User: A phenylalanine set among acidic residues marks this site on KhpA, a bacterial RNA-binding protein. I have an antibody Fv designed against it, with each chain numbered sequentially.

Target: MTEPSADVRVLIELIAKALVDAPDEVFVEQFDDGVIELEVAESDVGKVIGRQGRTARAFRSLLSAAGHRAHKRYTLEIIE

Starting design: VH: EVKLHQSGAELVNPGASVKISCKAPGYTSNRYIFEWVKQRPGHGLEWIGEIRPYKGKTNYNEKFKDKATFTADTSSNTAYMQLSSLTSDDSAVYYCAKGATFYWGQGTTVTVSS VL: DIELTQSPSSMYASLGERVTITCKASQDVLDELNWFQQKPGKSPKTLIYHAIWLDDGVPSRFSGSGSGQDYSLIISSLEFEDMGIYYCLQDLKKPFTFGGGTKLELK

Structure prediction before any mutation:
């Protein structure tokens, strides 16, 4: 049985839109090598990073677990 | 997985330029990110920068921005790094790697003669 | 730039010994810390990504731990083939930076 493939681009996009004031300015791009770029409105960058980077750490933890399940190496880049 | 193939060793004169290639064979996608890394004999590893051919975007380590120039040919999934104005400090092994958490090519040795 | 300080710079160990190599970052790298092994004349090979995940095909005697600024690579029982130089890399913030390396030699 083939392991289901998680759509990590959609996952990151959905969570980011829930965290920001300008959800229509959230853009997520996934590269074939596992890099995930997250772009948000400049005023929302702090919301996706969080205090002491706590929110960004949560994003990265979720991606690494999803990647491990899928035998992929994901990394998050937050465009500032 | 992706297997990266780099061009062969180069012996060059000071002041010359060299262009190193890195090919990701067997793929039709141009959405790879190519990382470039320098390793000098007896020294550690230094990140030179990256190219994102799909986006036409490059990022250079400021230390190398006047030394290295990245280009790519998306139709052949090949990235290039040109090193200019070579000096003995440029003698090193140069690696390309697939982005994310790095899948390394075999390395290209550049030797700048004295 | 984020500095990575590896310790020790070199070490000797016996077959079957537990080996620990450390990597200290000058700031929190949010678990974006990777470990590589390089054998003489070869390119680096990824062992651990994202601090704790073992890359496919890497022997289970290797493991990674740590968070924040302090990370470790552990070899639970040293094998002859484990000789080489080990590097850490942070890929959180550009420019990406490597540790200075740890040369591992058999006694």
């Amino acid at each position: 049985m083939t392991e289901p493939s998680a759509d990590v681009r959609v996952l990151i996009e959905l969570i980011a839109k829930a965290l920001v004031d300008a959800p229509d300015e959230v853009f997520v791009e996934q590269f074939d090598d596992g890099v995930i770029e997250l772009e948000v409105a400049e005023s929302d960058v702090g919301k996706v990073i969080g205090r002491q980077g706590r929110t960004a750490r949560a994003f990265r933890s979720l991606l690494s677990a999803a990647g491990h399940r899928a035998h992929k190496r994901y990394t998050l880049e937050i465009i500032e | 997985e992706v297997k990266l193939h780099q061009s062969g060793a180069e012996l060059v004169n000071p002041g010359a330029s060299v262009k190193i290639s890195c090919k990701a064979p067997g793929y039709t996608s141009n959405r790879y990110i190519f990382e470039w890394v320098k390793q000098r004999p007896g020294h550690g590893l230094e990140w030179i920068g990256e190219i994102r051919p799909y986006k036409g975007k490059t990022n250079y380590n400021e230390k190398f921005k006047d030394k290295a120039t990245f280009t790519a040919d998306t139709s052949s999934n090949t990235a290039y790094m040109q090193l200019s104005s070579l000096t003995s400090d440029d003698s090193a092994v140069y690696y390309c790697a697939k982005g994310a958490t790095f899948y390394w090519g075999q390395g290209t040795t550049v030797t700048v003669s004295s | 730039d984020i500095e990575l300080t590896q310790s020790p710079s070199s070490m000797y160990a016996s077959l079957g010994e537990r080996v620990t190599i450390t990597c200290k970052a000058s700031q929190d790298v949010l678990d974006e810390l990777n470990w590589f092994q390089q054998k003489p004349g070869k390119s680096p090979k990824t062992l651990i990504y994202h601090a704790i995940w073992l890359d496919d095909g890497v022997p289970s005697r290797f493991s990674g731990s740590g968070s924040g600024q302090d990370y470790s690579l552990i070899i639970s029982s040293l094998e002859f083939e484990d000789m080489g130089i080990y590097y850490c890399l942070q890929d959180l913030k550009k420019p990406f930076t490597f540790g200075g390396g740890t040369k591992l030699e058999l006694k």

What should I know before we discuss swaps?

Model: The site spans strands bearing KhpA's Phe31 and Arg73, and a helix bearing its Arg57 and Arg60. Every structure and change in binding here is computed, with nothing measured in a lab.

User: The first candidate is VH p.Phe102Trp. The phenylalanine only grazes the target's Arg73.

Model: Predicted binding is reduced, and the complex has no reliable placement. The larger ring may fit poorly among its present neighbours.

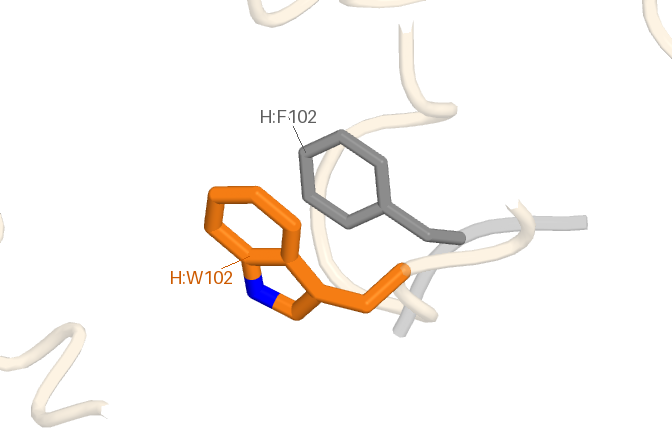
VH p.Phe102Trp, with no target residue near enough to draw; close-ups show old side chains gray, new ones orange and target residues blue. In every panel, a dashed line is a polar contact in that particular model; only those that persist from model to model count as bonds in the text.

User: What about VL p.Leu30Phe/p.Asp91Pro? Leu30 rests against the target's Arg57 and Arg60, while Asp91 brushes its Thr75.

Model: The pair is predicted to diminish binding and leaves the docking uncertain. The ring could crowd the helix, or proline could distort CDR-L3.

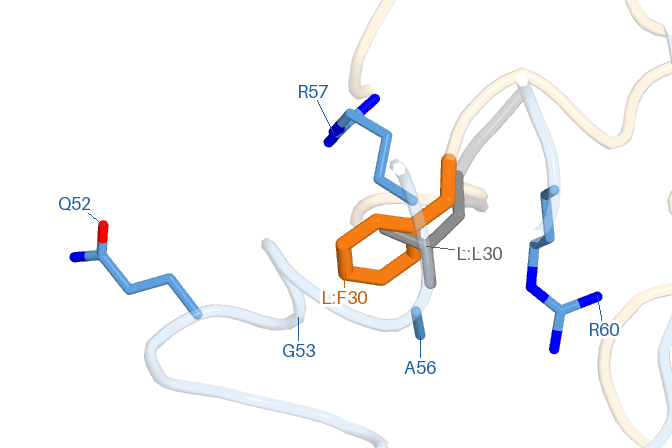
VL p.Leu30Phe overlaid on the earlier pose, near the target's Arg57 and Arg60.

User: Take VH p.Ile33Glu/p.Gly99Ile/p.Ala100Pro with VL p.Glu32Gln. Ile33 lies against the target's Phe31 and Val35, and the backbones of Ile33 and Gly99 hydrogen-bond to its Asp33. Ala100 skims the strands, and Glu32 salt-bridges the target's Arg60.

Model: Predicted binding is reduced, with no dependable pose. Putting a charge on a hydrophobic patch and removing a salt bridge both look costly, though no swap is isolated.

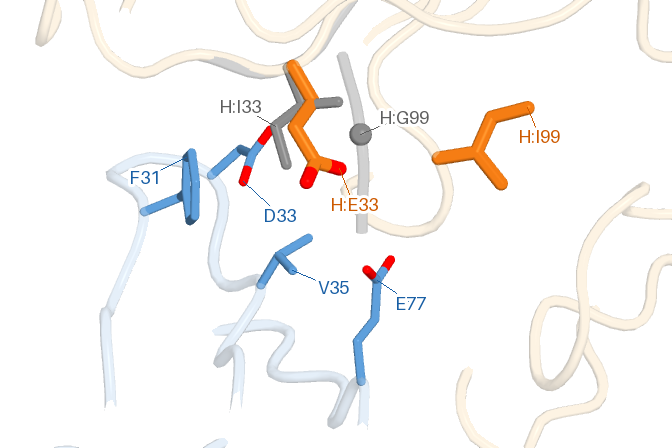
VH p.Ile33Glu/p.Gly99Ile overlaid on the earlier pose, near the target's Phe31, Asp33 and Val35.

User: And VH p.Tyr32Arg? The tyrosine leans on the target's Asp32.

Model: It is predicted to diminish binding, and no clear arrangement emerges. Acidic neighbours would seem to invite arginine, but its long side chain may not fit.

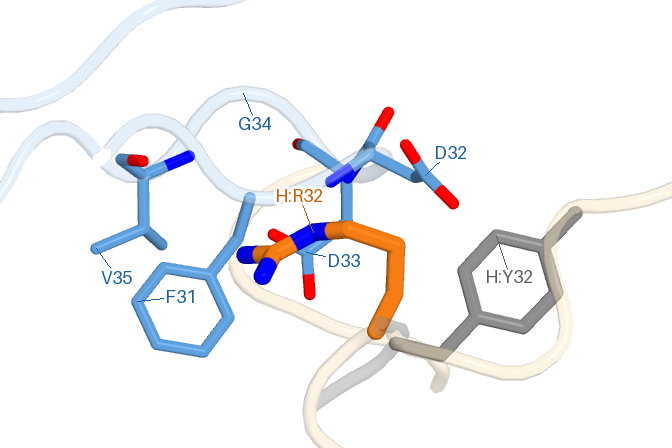
VH p.Tyr32Arg overlaid on the earlier pose, beside the target's Asp32 and Asp33.

User: Consider VH p.Ser29Ile/p.Thr101Val with VL p.Asp31Asn/p.Tyr49Phe. Ser29 and Thr101 hydrogen-bond to the target's Asp32 and Arg73, respectively. VL Asp31 grazes its Arg57, and Tyr49 presses on its Arg73.

Model: Predicted binding is reduced, and the placement is unreliable. Each swap removes a hydroxyl or a charge, so their combined loss may matter on this polar surface.

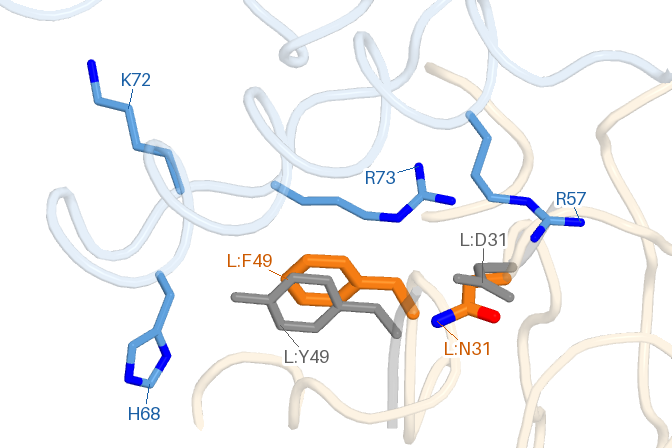
VL p.Asp31Asn/p.Tyr49Phe, with the target's Arg57, His68 and Arg73.

User: How about VL p.Asp28Phe/p.Leu30Phe? Asp28 pairs with the target's Arg57, and Leu30 contacts its Arg57 and Arg60.

Model: These swaps are predicted to diminish binding, without a trustworthy pose. Trading a complementary charge for aromatic bulk probably suits this basic helix poorly.

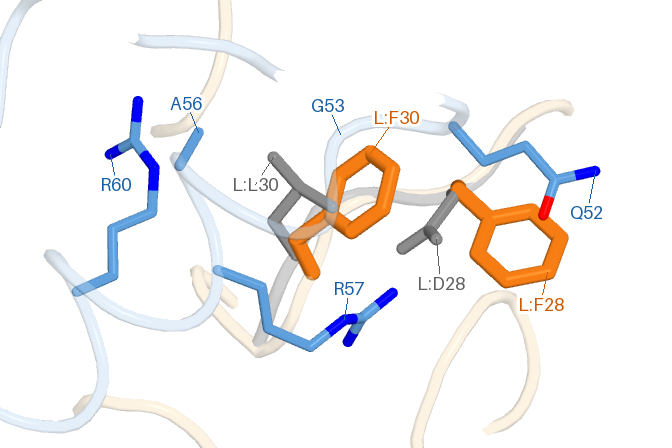
VL p.Asp28Phe/p.Leu30Phe overlaid on the earlier pose, near the target's Arg57 and Arg60.

User: What does VH p.Ala100Pro do alone? The alanine lightly meets the target's Asp33 to Val35, Arg73 and Thr75.

Model: Predicted binding is reduced, and the docking is unresolved. Proline restricts the backbone and removes its amide hydrogen, which this tight CDR-H3 turn may not tolerate.

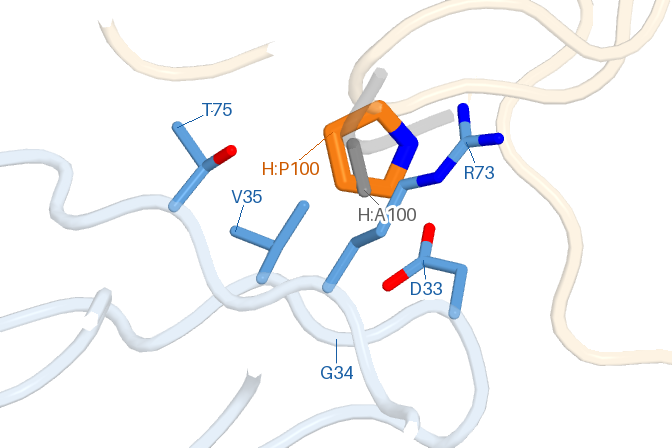
VH p.Ala100Pro among the target's Asp33, Val35, Arg73 and Thr75.

User: Next is VH p.Tyr32His/p.Arg52Thr with VL p.Leu30Ile/p.Leu92Ser. Tyr32 touches the target's Asp32, and Arg52 bridges its Glu37 and Glu77. Leu30 rests on its Arg57 and Arg60, and Leu92 grazes the latter.

Model: The set is predicted to diminish binding and yields no convincing complex. Losing Arg52's salt bridges is a plausible cause, but the other swaps could contribute.

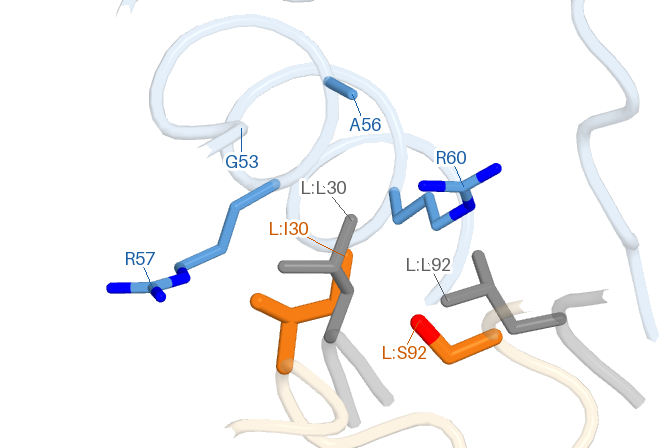
VL p.Leu30Ile/p.Leu92Ser, near the target's Arg57 and Arg60.

User: Suppose VH p.Tyr32Arg joins VL p.Leu30Arg, replacing the residues against the target's Asp32 and its Arg57 and Arg60?

Model: Predicted binding is reduced, with the pose in doubt, as for the VH swap alone. The VL arginine might also repel the helix's arginines.

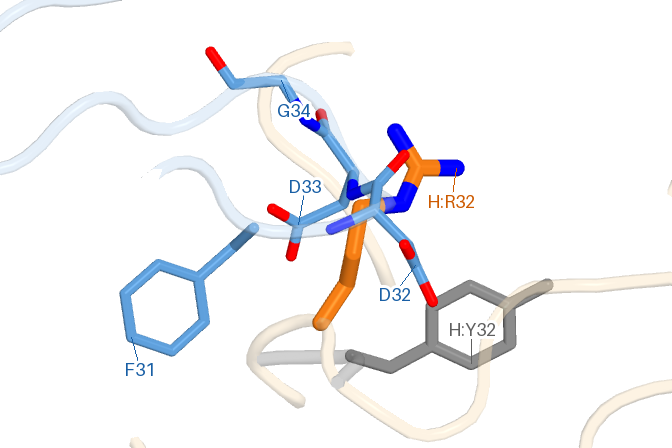
VH p.Tyr32Arg overlaid on the earlier pose, near the target's Phe31, Asp32 and Asp33.

User: And VH p.Arg31Lys with VL p.Val29Thr? Arg31 hydrogen-bonds to the backbone of the target's Gln30, while Val29 has no lasting contact.

Model: This pair is predicted to boost binding and becomes the best design so far. Lys31 salt-bridges the target's Glu29 and lies against its Phe31, and VL Ser67 gains a hydrogen bond to its Arg57. Lysine's charged tip and hydrocarbon stem seem to suit that strand, though Thr29, still out of contact, could help indirectly.

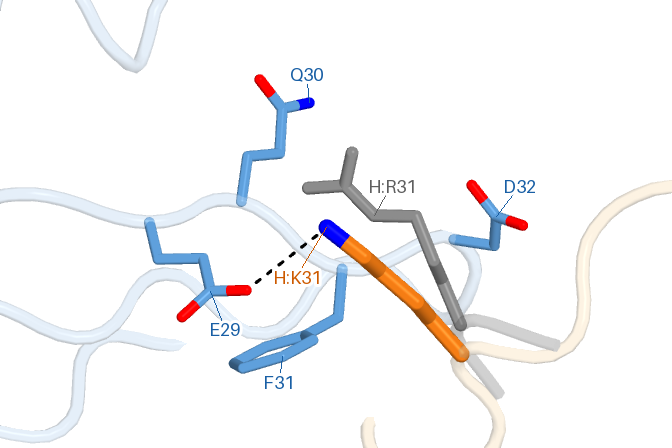
VH p.Arg31Lys, with the target's Glu29, Gln30, Phe31 and Asp32.

User: From there, what about VH p.Tyr32Gln? The tyrosine now just brushes the target's Asp33.

Model: Predicted binding is improved, so the swap is kept. Glutamine only grazes the target's Asp32, and the contacts do not explain the gain.

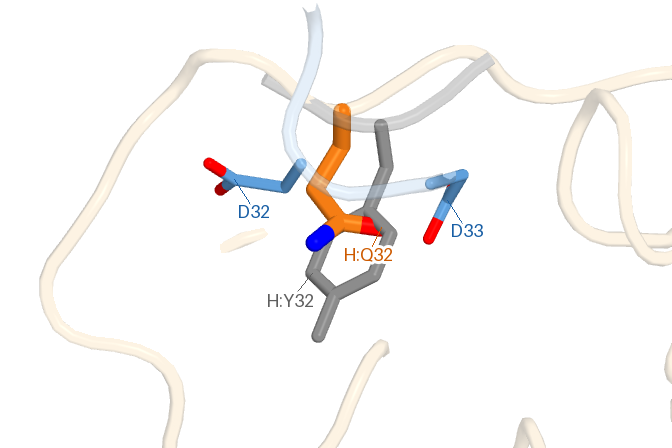
VH p.Tyr32Gln, beside the target's Asp32 and Asp33.

User: Consider VH p.Thr101Leu/p.Phe102Trp with VL p.Asp91Val/p.Phe96Trp. Thr101 touches the target's Arg73 and hydrogen-bonds to it through the backbone. Phe102, Asp91 and Phe96 skim its Arg73, Thr75 and Glu77, respectively.

Model: Together they are predicted to boost binding greatly, giving a new best design so far. Trp102 settles against the target's Arg73, Leu101 has no steady contact, and Val91 and Trp96 remain peripheral.

Elsewhere, VL Asp56 gains a salt bridge to the target's Arg73, VL Tyr49 meets its His68 and VH Tyr103 its Asp33, while VH Lys55 loses its bridge to the target's Glu37. Tryptophan's broad ring suits arginine, but that swap was unfavorable alone in the starting design, so it probably depends on the other changes.

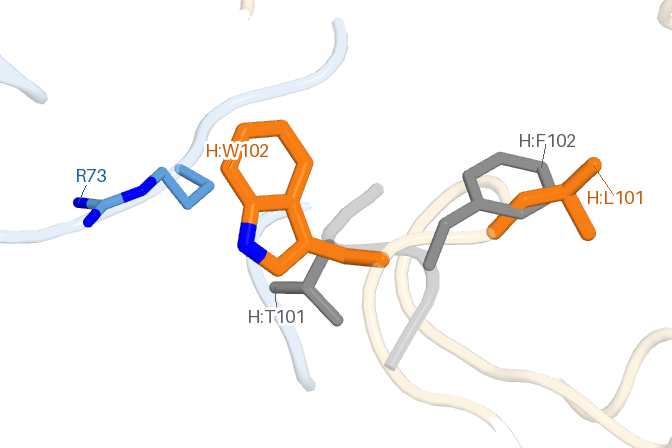
VH p.Thr101Leu/p.Phe102Trp near the target's Arg73, with the old binder overlaid on the new pose.

User: What of VH p.Trp102Asn with VL p.Asp31Trp/p.Asp55Trp/p.Trp96Tyr? Trp102 and Asp55 engage the target's Arg73, Asp31 now salt-bridges its Arg57, and Trp96 brushes its Glu77.

Model: Predicted binding is sharply reduced, and no credible pose remains. Stripping acidic and aromatic partners from the target's arginines is the likely cost.

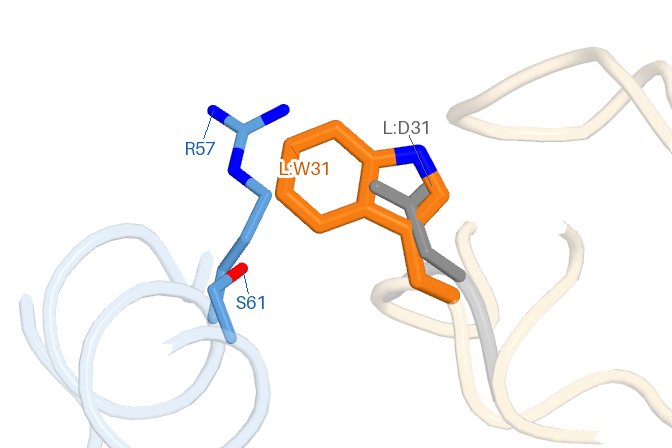
VL p.Asp31Trp, near the target's Arg57 and Ser61.

User: And VH p.Ser29Asn/p.Lys31Pro? Ser29 hydrogen-bonds to the target's Asp32, while Lys31 meets its Glu29, Phe31 and Asp32 backbone.

Model: They are predicted to diminish binding. Pro31 keeps the ring contact and backbone bond but loses the salt bridge, and Asn29 makes no lasting contact. VH Asn30 and Gln32 gain contacts on that stretch, apparently too little to compensate.

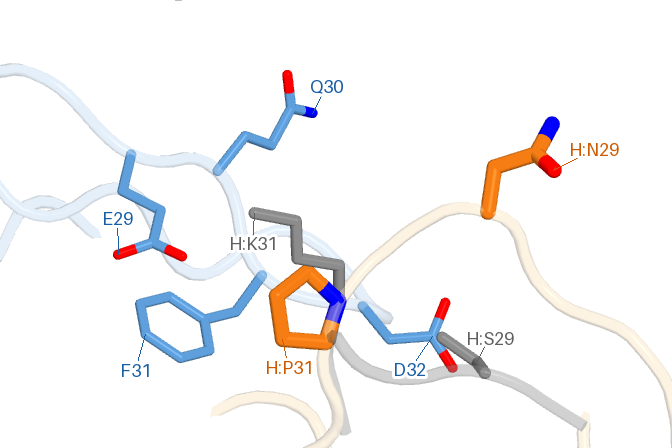
VH p.Ser29Asn/p.Lys31Pro, along the target's Glu29 to Asp32.

User: Take VH p.Ser29Arg/p.Tyr103Arg with VL p.Glu32Trp/p.Trp53Asn. Ser29 and Tyr103 contact the target's Asp32 and Asp33. Glu32 pairs with its Arg60, and Trp53 covers its Ser64, Ala65 and His68.

Model: Predicted binding is greatly reduced. Neither new arginine finds a steady partner, Trp32 touches the target's Arg60 and Leu76 without a salt bridge, and Asn53 merely grazes its Ser64. Other contacts shift too. The lost charge pair and helix coverage may both matter.

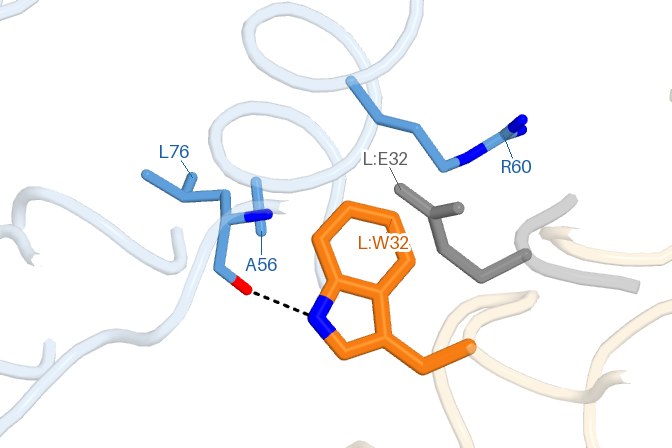
VL p.Glu32Trp, with the target's Ala56, Arg60 and Leu76.

User: What about VL p.Trp96Tyr alone, where tryptophan skims the target's Glu77?

Model: Predicted binding is essentially unchanged, and the swap is not kept. Tyrosine makes the same light contact, although VL Asp56 and VH Tyr103 lose contacts elsewhere. Either ring seems acceptable, which suggests the other swaps drove the loss in the earlier candidate containing it.

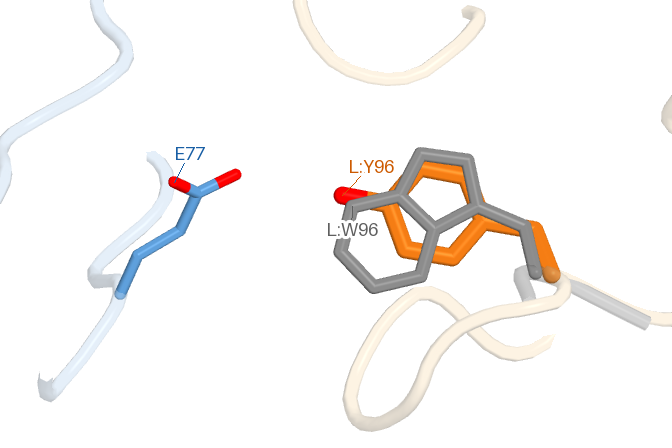
VL p.Trp96Tyr, near the target's Glu77.

User: And VH p.Tyr103Lys with VL p.Trp53Tyr? Tyr103 rests on the target's Asp33. Trp53 covers its Ser64, Ala65 and His68, hydrogen-bonding to the serine.

Model: Predicted binding stays about level, so neither is carried forward. Lys103 salt-bridges the target's Asp33, and VH Tyr27 gains contacts nearby. Tyr53 preserves the coverage without the hydrogen bond, and VL Asp56 loses its bridge to the target's Arg73. Gains and losses may cancel.

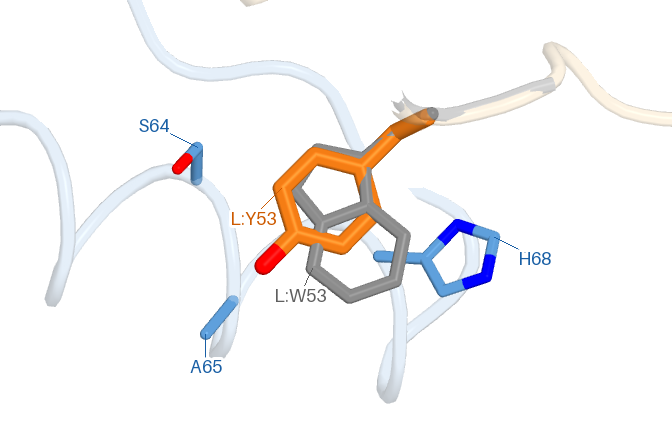
VL p.Trp53Tyr, with the target's Ser64, Ala65 and His68.

User: Which design is best overall?

Model: It carries VH p.Arg31Lys/p.Tyr32Gln/p.Thr101Leu/p.Phe102Trp and VL p.Val29Thr/p.Asp91Val/p.Phe96Trp. Its predicted binding is greatly improved over the start, with a confidently modelled interface.

Final design: VH: EVKLHQSGAELVNPGASVKISCKAPGYTSNKQIFEWVKQRPGHGLEWIGEIRPYKGKTNYNEKFKDKATFTADTSSNTAYMQLSSLTSDDSAVYYCAKGALWYWGQGTTVTVSS VL: DIELTQSPSSMYASLGERVTITCKASQDTLDELNWFQQKPGKSPKTLIYHAIWLDDGVPSRFSGSGSGQDYSLIISSLEFEDMGIYYCLQVLKKPWTFGGGTKLELK

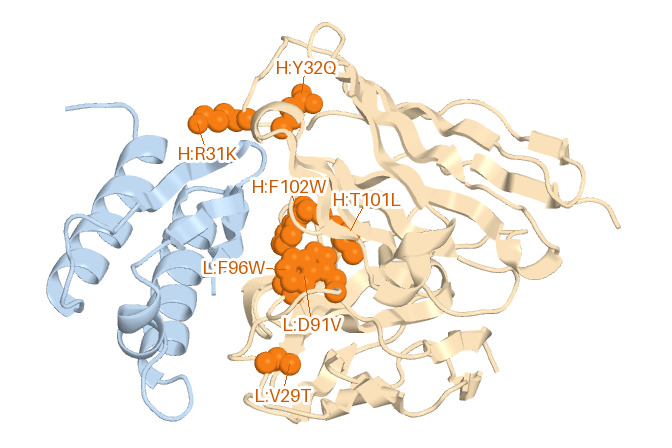
The final complex, with KhpA pale blue, the Fv pale orange and side chains that differ from the start as orange spheres.

User: What does this target want from a binder?

Model: The predictions favor matching charges, with packing beside them. On the acidic strands, VH Lys31, Arg52, Lys55 and Lys98 meet the target's Glu29, Asp33, Glu37 and Glu77. Hydrophobic VH Ile33 covers its Phe31 and Val35, and VH Ser29 hydrogen-bonds to its Asp32.

The target's Arg57 and Arg60 favor acidic VL Asp28, Asp31 and Glu32, alongside aliphatic Leu30. Its Arg73 takes VL Asp55 and Asp56, plus rings at VL Tyr49 and VH Trp102, the latter favored only alongside other swaps. An aromatic at VL position 53 suits the helix around the target's Ser64 and His68.

Single swaps favor glutamine at VH position 32 and argue against arginine there or proline at VH position 100. Less certainly, since those swaps came in groups, the predictions discourage replacing VL Leu30 or removing the charged partners on either side of the site.